# Nanobody mutations against ureidoglycolate hydrolase

The target is ureidoglycolate hydrolase from a marine metagenome.

Target sequence: MSIFSAKKRKFPMNIKMMEKHPLGSQAFVPMSETKFFVFVAPKGKKPNTKKIESFIVPKQTGINYKPGIWHFPLISTKNMNFLVIDRKGIGNNLVIHNFKNEKISLKYK

Starting nanobody, numbered sequentially along the chain: EVQLVESGGGLVQAGGSLRLSCVASGIIISRSILAWYRQPPGNERDWVATIYRDNTFYADSVKGRFTVSRDNAKNTLYLQMNSLEPEDTATYYCWDYFNKIWGQGTLVTVSS

A model of the two together, with the target as the first chain:
Amino acid sequence: MSIFSAKKRKFPMNIKMMEKHPLGSQAFVPMSETKFFVFVAPKGKKPNTKKIESFIVPKQTGINYKPGIWHFPLISTKNMNFLVIDRKGIGNNLVIHNFKNEKISLKYK
Amino acid sequence: EVQLVESGGGLVQAGGSLRLSCVASGIIISRSILAWYRQPPGNERDWVATIYRDNTFYADSVKGRFTVSRDNAKNTLYLQMNSLEPEDTATYYCWDYFNKIWGQGTLVTVSS
């Protein structure tokens, strides 16, 4: 169990990677009354950038990434902290896909 | 029905101590993520402390002065507040992240 500190960001933003946690779910619990943004793509060998979905998560609402869901680290328009709850386990539970020659821009609606 | 009921608020002089209680019914608190928030007069609710299993987390403004704990047998969440300052004046709420419910709040007033 740990703390993730999200730095404030401005949209649109270009990203060079997405990540997944294949060995267990990962929950994020906000420690602020501030909305935040979630960007996910379906399970697979690589994130399908044509299927990136975005969500605005209202204040006081946590999220849980199911195993293998591609995501970008949580972002907000304010600095905020999250309690991170994941399973202890053996093996590498972080997989990163780096976009080499693609320009991927995150927007919120 | 899930309910959270806070108590233990009141008037206290700066430097004093109070212990707040949040009695839960309809949930098992040992399986939930529970927090204390506070709302100073005329302001937004601010996070104070969180407890989940054996882990506790505190806002910087209260670290070292406040202690969150629970008694699973009494299904009760506590907030021990020491070295109280006028800035701690607020209505204090308990929050259940899983069930997404607030208690009704208990007022703490810290006088100089």

All structures here are predicted, and every binding outcome is computed from them rather than measured.

## CDR1 and CDR2

Is T50Y, in CDR2, predicted to outperform the starting nanobody? That design is the initial baseline, and its placement on the target is too uncertain to assign Thr50 any contacts.

Result: No, it is predicted to underperform and is set aside. Its placement is also uncertain, so contacts offer no explanation.

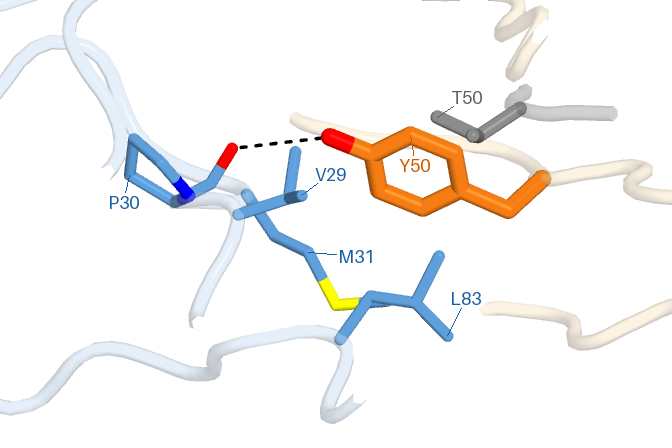
T50Y near target Val29, Pro30, Met31 and Leu83, with the old side chain gray, the new one orange and target residues blue. These views use one predicted model apiece and draw its polar contacts as dashes; the text counts only contacts that most of the models share.

Is I33V an upgrade for binding? It trims a methyl group from Ile33 in CDR1, whose partners are likewise unknown.

Result: No, it is a predicted downgrade. The model still cannot place the nanobody reliably, leaving the cause open.

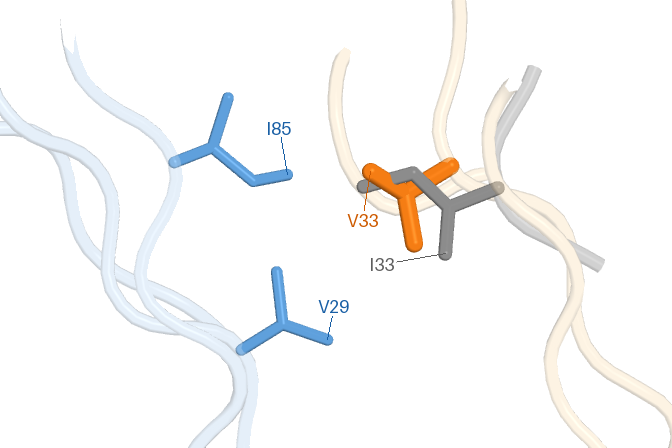
I33V with target Val29 and Ile85.

Does Y58Q weaken or strengthen the association? It swaps a CDR2 ring, with no reliably known contacts, for a flexible amide.

Result: It greatly strengthens predicted binding and becomes the baseline. The nanobody now settles into a defined position, yet Gln58 has no consistent partner on the target. The benefit may be indirect, since its contacts do not explain it.

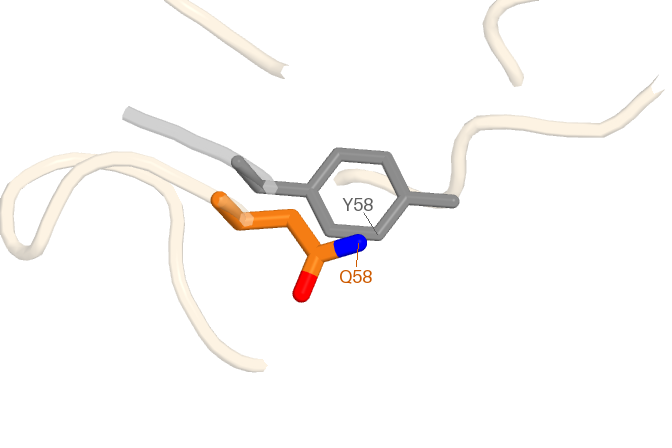
Y58Q, with no target residue close enough to be drawn.

Suppose Y52W is introduced, enlarging a CDR2 ring that rests against target Met1 and Ile85. Is binding predicted to drop?

Result: Yes, steeply, so Tyr52 stays. The candidate has no dependable placement. Tryptophan's double ring may be too bulky for this hydrophobic spot.

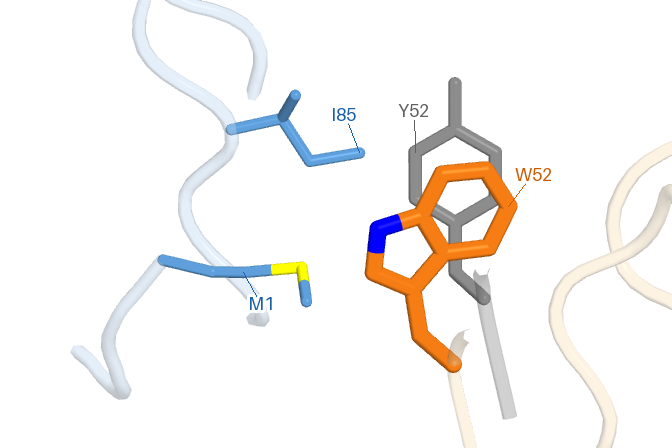
Y52W with target Met1 and Ile85.

## CDR3 and the CDR2 contacts around Met31

Does Y97W outperform the baseline? Tyr97, in CDR3, touches target Val29 and hydrogen-bonds to the backbone of Pro30.

Result: Yes, it is predicted to bind better, and it joins Y58Q in the baseline. Trp97 gives up the hydrogen bond but covers target Val29, Pro30, Gln60, Thr61 and Gly62. Its broad face probably suits this patch, where a strand meets a loop.

Other contacts shift too. Nanobody Tyr37 trades a hydrogen bond to target Gln60 for one to the Met31 backbone, and Ile33 reaches target Leu83. Nanobody Phe57 and Trp102 leave target Met31 and Gln60, respectively.

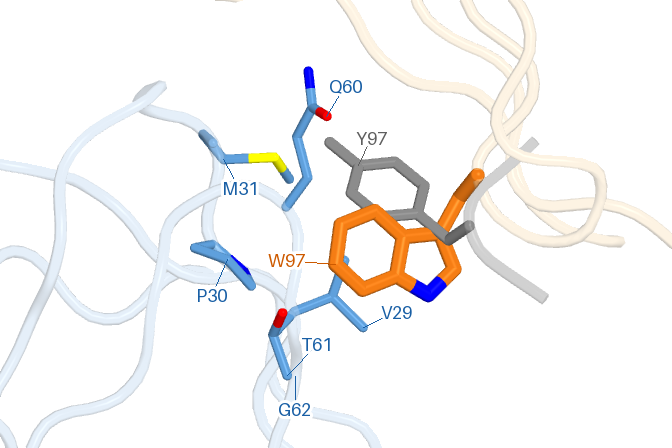
Y97W with target Val29, Pro30, Met31, Gln60, Thr61 and Gly62.

Is T50H an upgrade? In the current baseline, Thr50 lies against target Met31.

Result: No, it is a large predicted downgrade, and the nanobody's position becomes uncertain. Histidine and the earlier tyrosine both put a ring in place of a small branched side chain, which suggests that room here is limited.

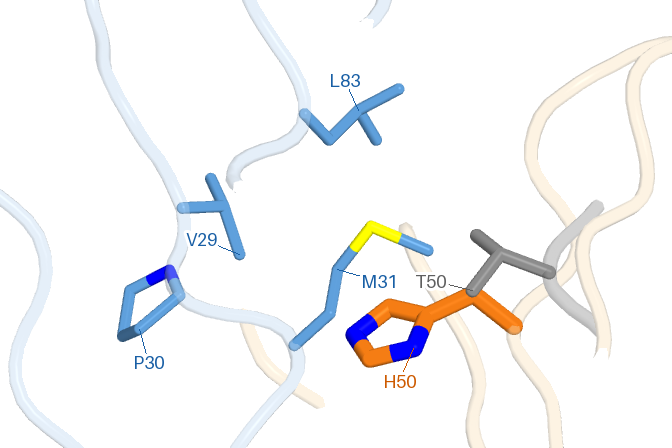
T50H with target Val29, Pro30, Met31 and Leu83.

Does W97N weaken or strengthen the association? It puts a small amide where Trp97 spans target Val29, Pro30 and the Gln60 to Gly62 loop.

Result: It sharply weakens predicted binding, so Trp97 is kept. Asn97 only grazes target Val29 and Gln60. Tryptophan, tyrosine and asparagine fall in order of size, suggesting that this patch rewards a wide covering surface.

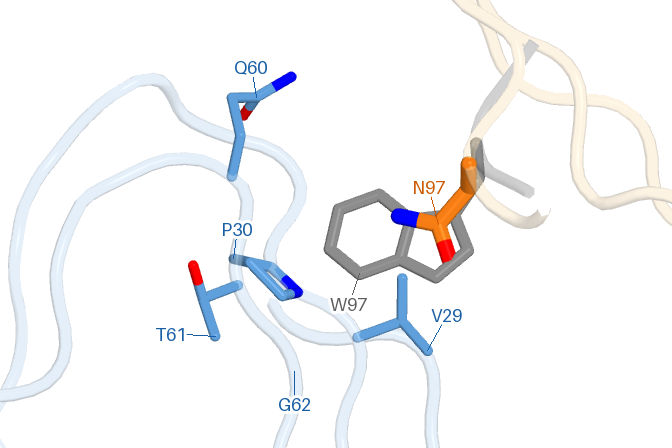
W97N with target Val29, Pro30, Gln60, Thr61 and Gly62.

If F57L is made, is binding expected to drop? Phe57, in CDR2, sits against target Met1, Ser2, Ile3 and Leu83.

Result: Yes, it is expected to drop a long way. Leu57 keeps the first three partners but loses Leu83, perhaps because it lacks the ring's reach. Although nanobody Lys100 gains contact with target Gln60, two salt bridges disappear, from nanobody Glu44 to target Lys78 and from nanobody Arg45 to target Glu33. The whole interface may have shifted.

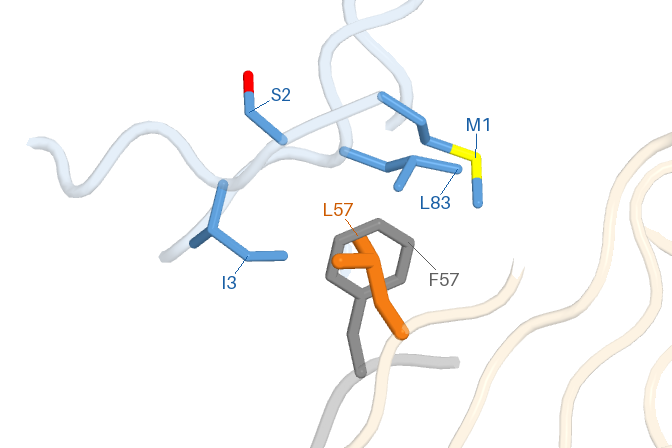
F57L with target Met1, Ser2, Ile3 and Leu83.

Does K100R outperform the baseline? Lys100, in CDR3, donates a hydrogen bond to the backbone of target Gln60.

Result: No, predicted performance is on par, and Lys100 stays. Arg100 makes the same bond, while a few contacts are gained and lost elsewhere. Either long, positively charged donor seems able to serve this backbone.

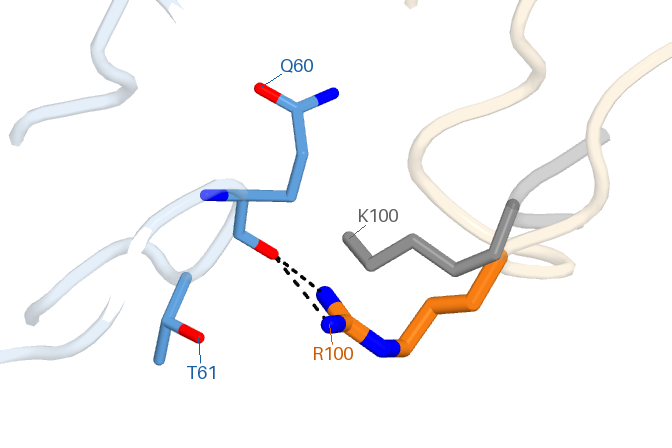
K100R with target Gln60 and Thr61.

Is F57Y an upgrade? It adds a hydroxyl to the ring that touches target Met1, Ser2, Ile3 and Leu83.

Result: No, it is a predicted downgrade. Tyr57 holds Ile3 and Leu83 and picks up Met31, but lets go of Met1 and Ser2. Among other shifts, nanobody Lys100 loses its hydrogen bond. The hydroxyl may fit poorly in these largely nonpolar surroundings, nudging the ring away from the target's N-terminus.

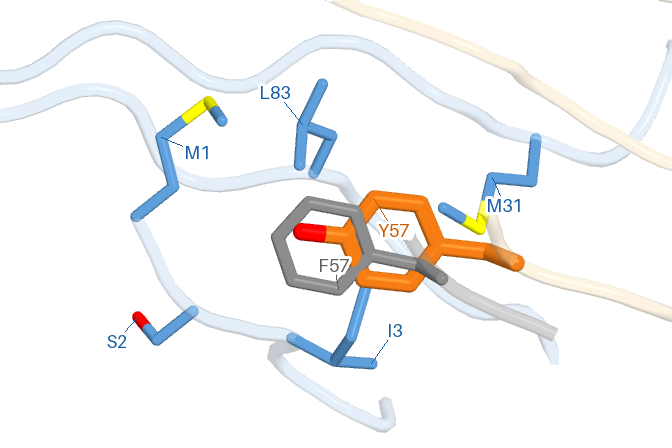
F57Y with target Met1, Ser2, Ile3, Met31 and Leu83.

## Position 52, facing Met1 and Ile85

Does Y52L weaken or strengthen the association? It replaces the ring lying on target Met1 and Ile85 with a branched aliphatic side chain.

Result: It weakens predicted binding. Leu52 touches both residues, but among other changes nanobody Ile33 loses target Val29 and Leu83. Leucine may reach the same partners without filling the space as a flat ring does.

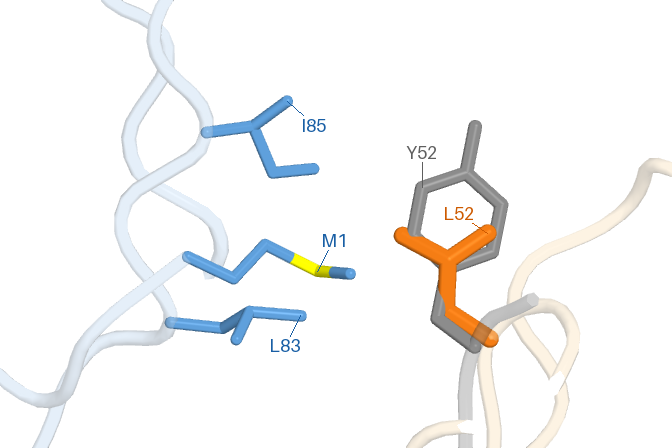
Y52L with target Met1, Leu83 and Ile85.

Suppose Y52F removes only the hydroxyl from the ring against target Met1 and Ile85. Is binding predicted to drop?

Result: No, it is predicted to stay level, and the baseline keeps Tyr52. Phe52 retains both partners, and the only loss is between nanobody Ile33 and target Val29. The ring appears to do the work, with little help from the hydroxyl.

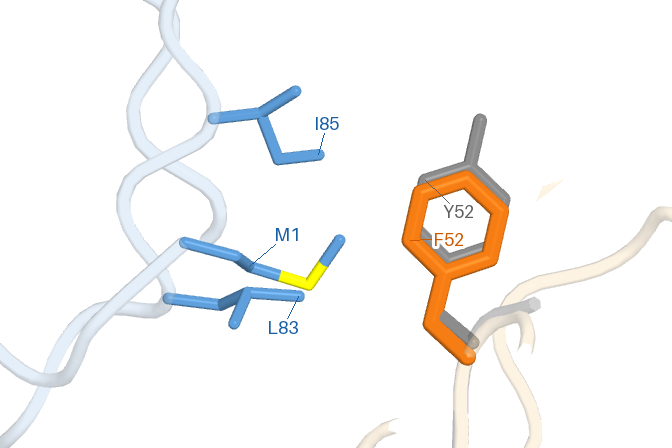
Y52F with target Met1, Leu83 and Ile85.

Does Y52S outperform the baseline? It keeps a hydroxyl but removes the ring that meets target Met1 and Ile85.

Result: No, it is predicted to underperform badly, and the model no longer settles on a binding position. Serine is probably too short and polar to cover these two hydrophobic side chains.

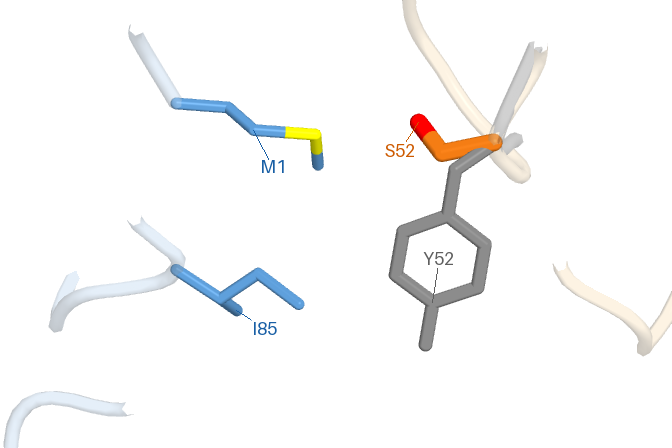
Y52S laid onto the earlier design's pose, with target Met1 and Ile85.

Is Y52M an upgrade? It offers target Met1 and Ile85 a flexible, nonpolar chain in place of the tyrosine ring.

Result: No, it is a predicted downgrade, so Tyr52 remains. Met52 reaches both partners, with mixed gains and losses elsewhere. As with leucine, hydrophobicity alone seems insufficient, and the site appears to prefer a single six-membered ring.

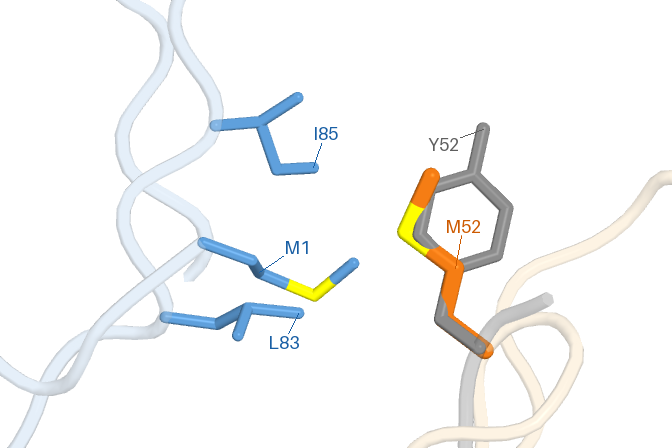
Y52M with target Met1, Leu83 and Ile85.

## CDR2 beside Met31 and Leu83

Does T50V weaken or strengthen the association? Thr50 touches target Met31, and the mutation exchanges its hydroxyl for a methyl group.

Result: It strengthens predicted binding and joins Y58Q and Y97W in the baseline. Val50 still touches Met31, and the nanobody's framework residue Trp47 gains target Ile3 and Asn81. Valine keeps threonine's compact shape, unlike the two rings tried here, and its nonpolar surface probably suits the methionine better.

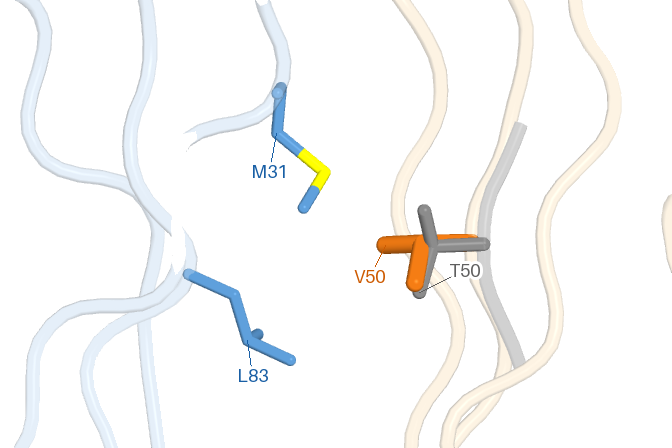
T50V with target Met31 and Leu83.

With Val50 in place, is F57L expected to make binding drop? Phe57 still contacts target Met1, Ser2, Ile3 and Leu83.

Result: Yes, a drop is predicted, though a smaller one than before, and Phe57 is retained. Leu57 again misses Leu83. Nanobody Val50 switches from target Met31 to Leu83, while Trp47 loses target Asn81. Valine may partly fill the gap, but at the cost of its own contact.

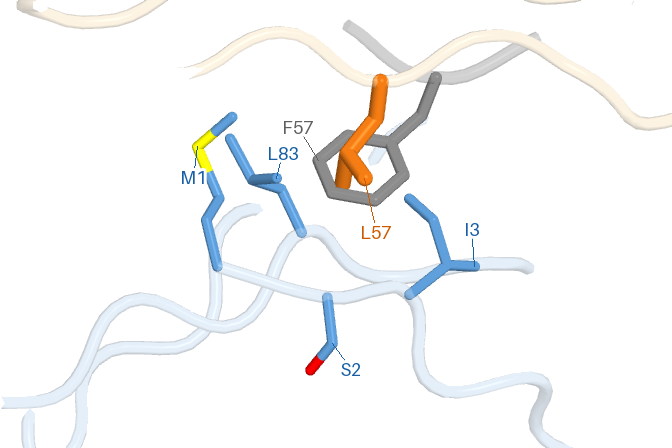
F57L with target Met1, Ser2, Ile3 and Leu83.

## What the target wants from a binder

The best design carries T50V, Y58Q and Y97W. It is predicted to bind far better than the starting nanobody, and its interface is modelled with confidence.

Final sequence: EVQLVESGGGLVQAGGSLRLSCVASGIIISRSILAWYRQPPGNERDWVAVIYRDNTFQADSVKGRFTVSRDNAKNTLYLQMNSLEPEDTATYYCWDWFNKIWGQGTLVTVSS

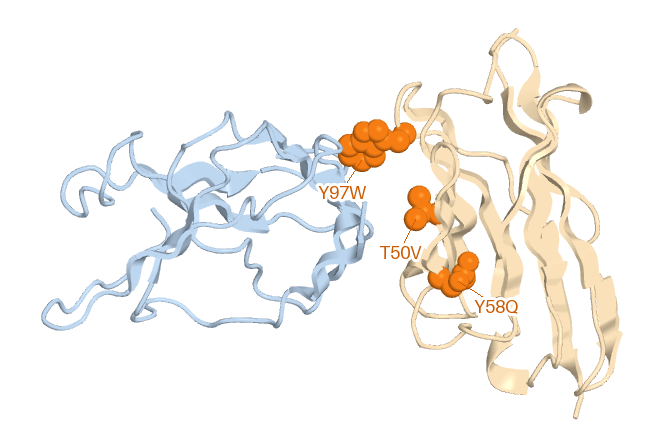
The whole final complex, with the target pale blue, the nanobody pale orange and side chains that differ from the start as orange spheres.

The predictions favor covering the target's hydrophobic strand residues, and the neighboring Met1 and Met31, with side chains of closely matched shape. Nanobody position 97 does best with tryptophan, spread over target Val29, Pro30 and the Gln60 to Gly62 loop. Position 57 prefers phenylalanine, which links the target's first three residues to Leu83. Position 52 takes tyrosine or phenylalanine against target Met1 and Ile85, and position 50 favors a small, nonpolar valine against target Met31.

Polar contacts complete the modelled interface. Lysine or arginine at position 100 bonds to the target's Gln60 backbone. In the framework, Tyr37 bonds to the target's Met31 backbone, while Glu44 and Arg45 pair with target Lys78 and Glu33, though none of these three was varied. Glutamine at 58 is strongly favored over tyrosine despite having no lasting contact. Isoleucine at 33, which touches target Val29 and Leu83, is preferred to valine, a comparison made only while the nanobody's placement was uncertain.

The predictions argue against rings at 50, a small polar residue at 97, and leucine or tyrosine at 57. At 52, they disfavor both the larger tryptophan and the ringless leucine, methionine and serine.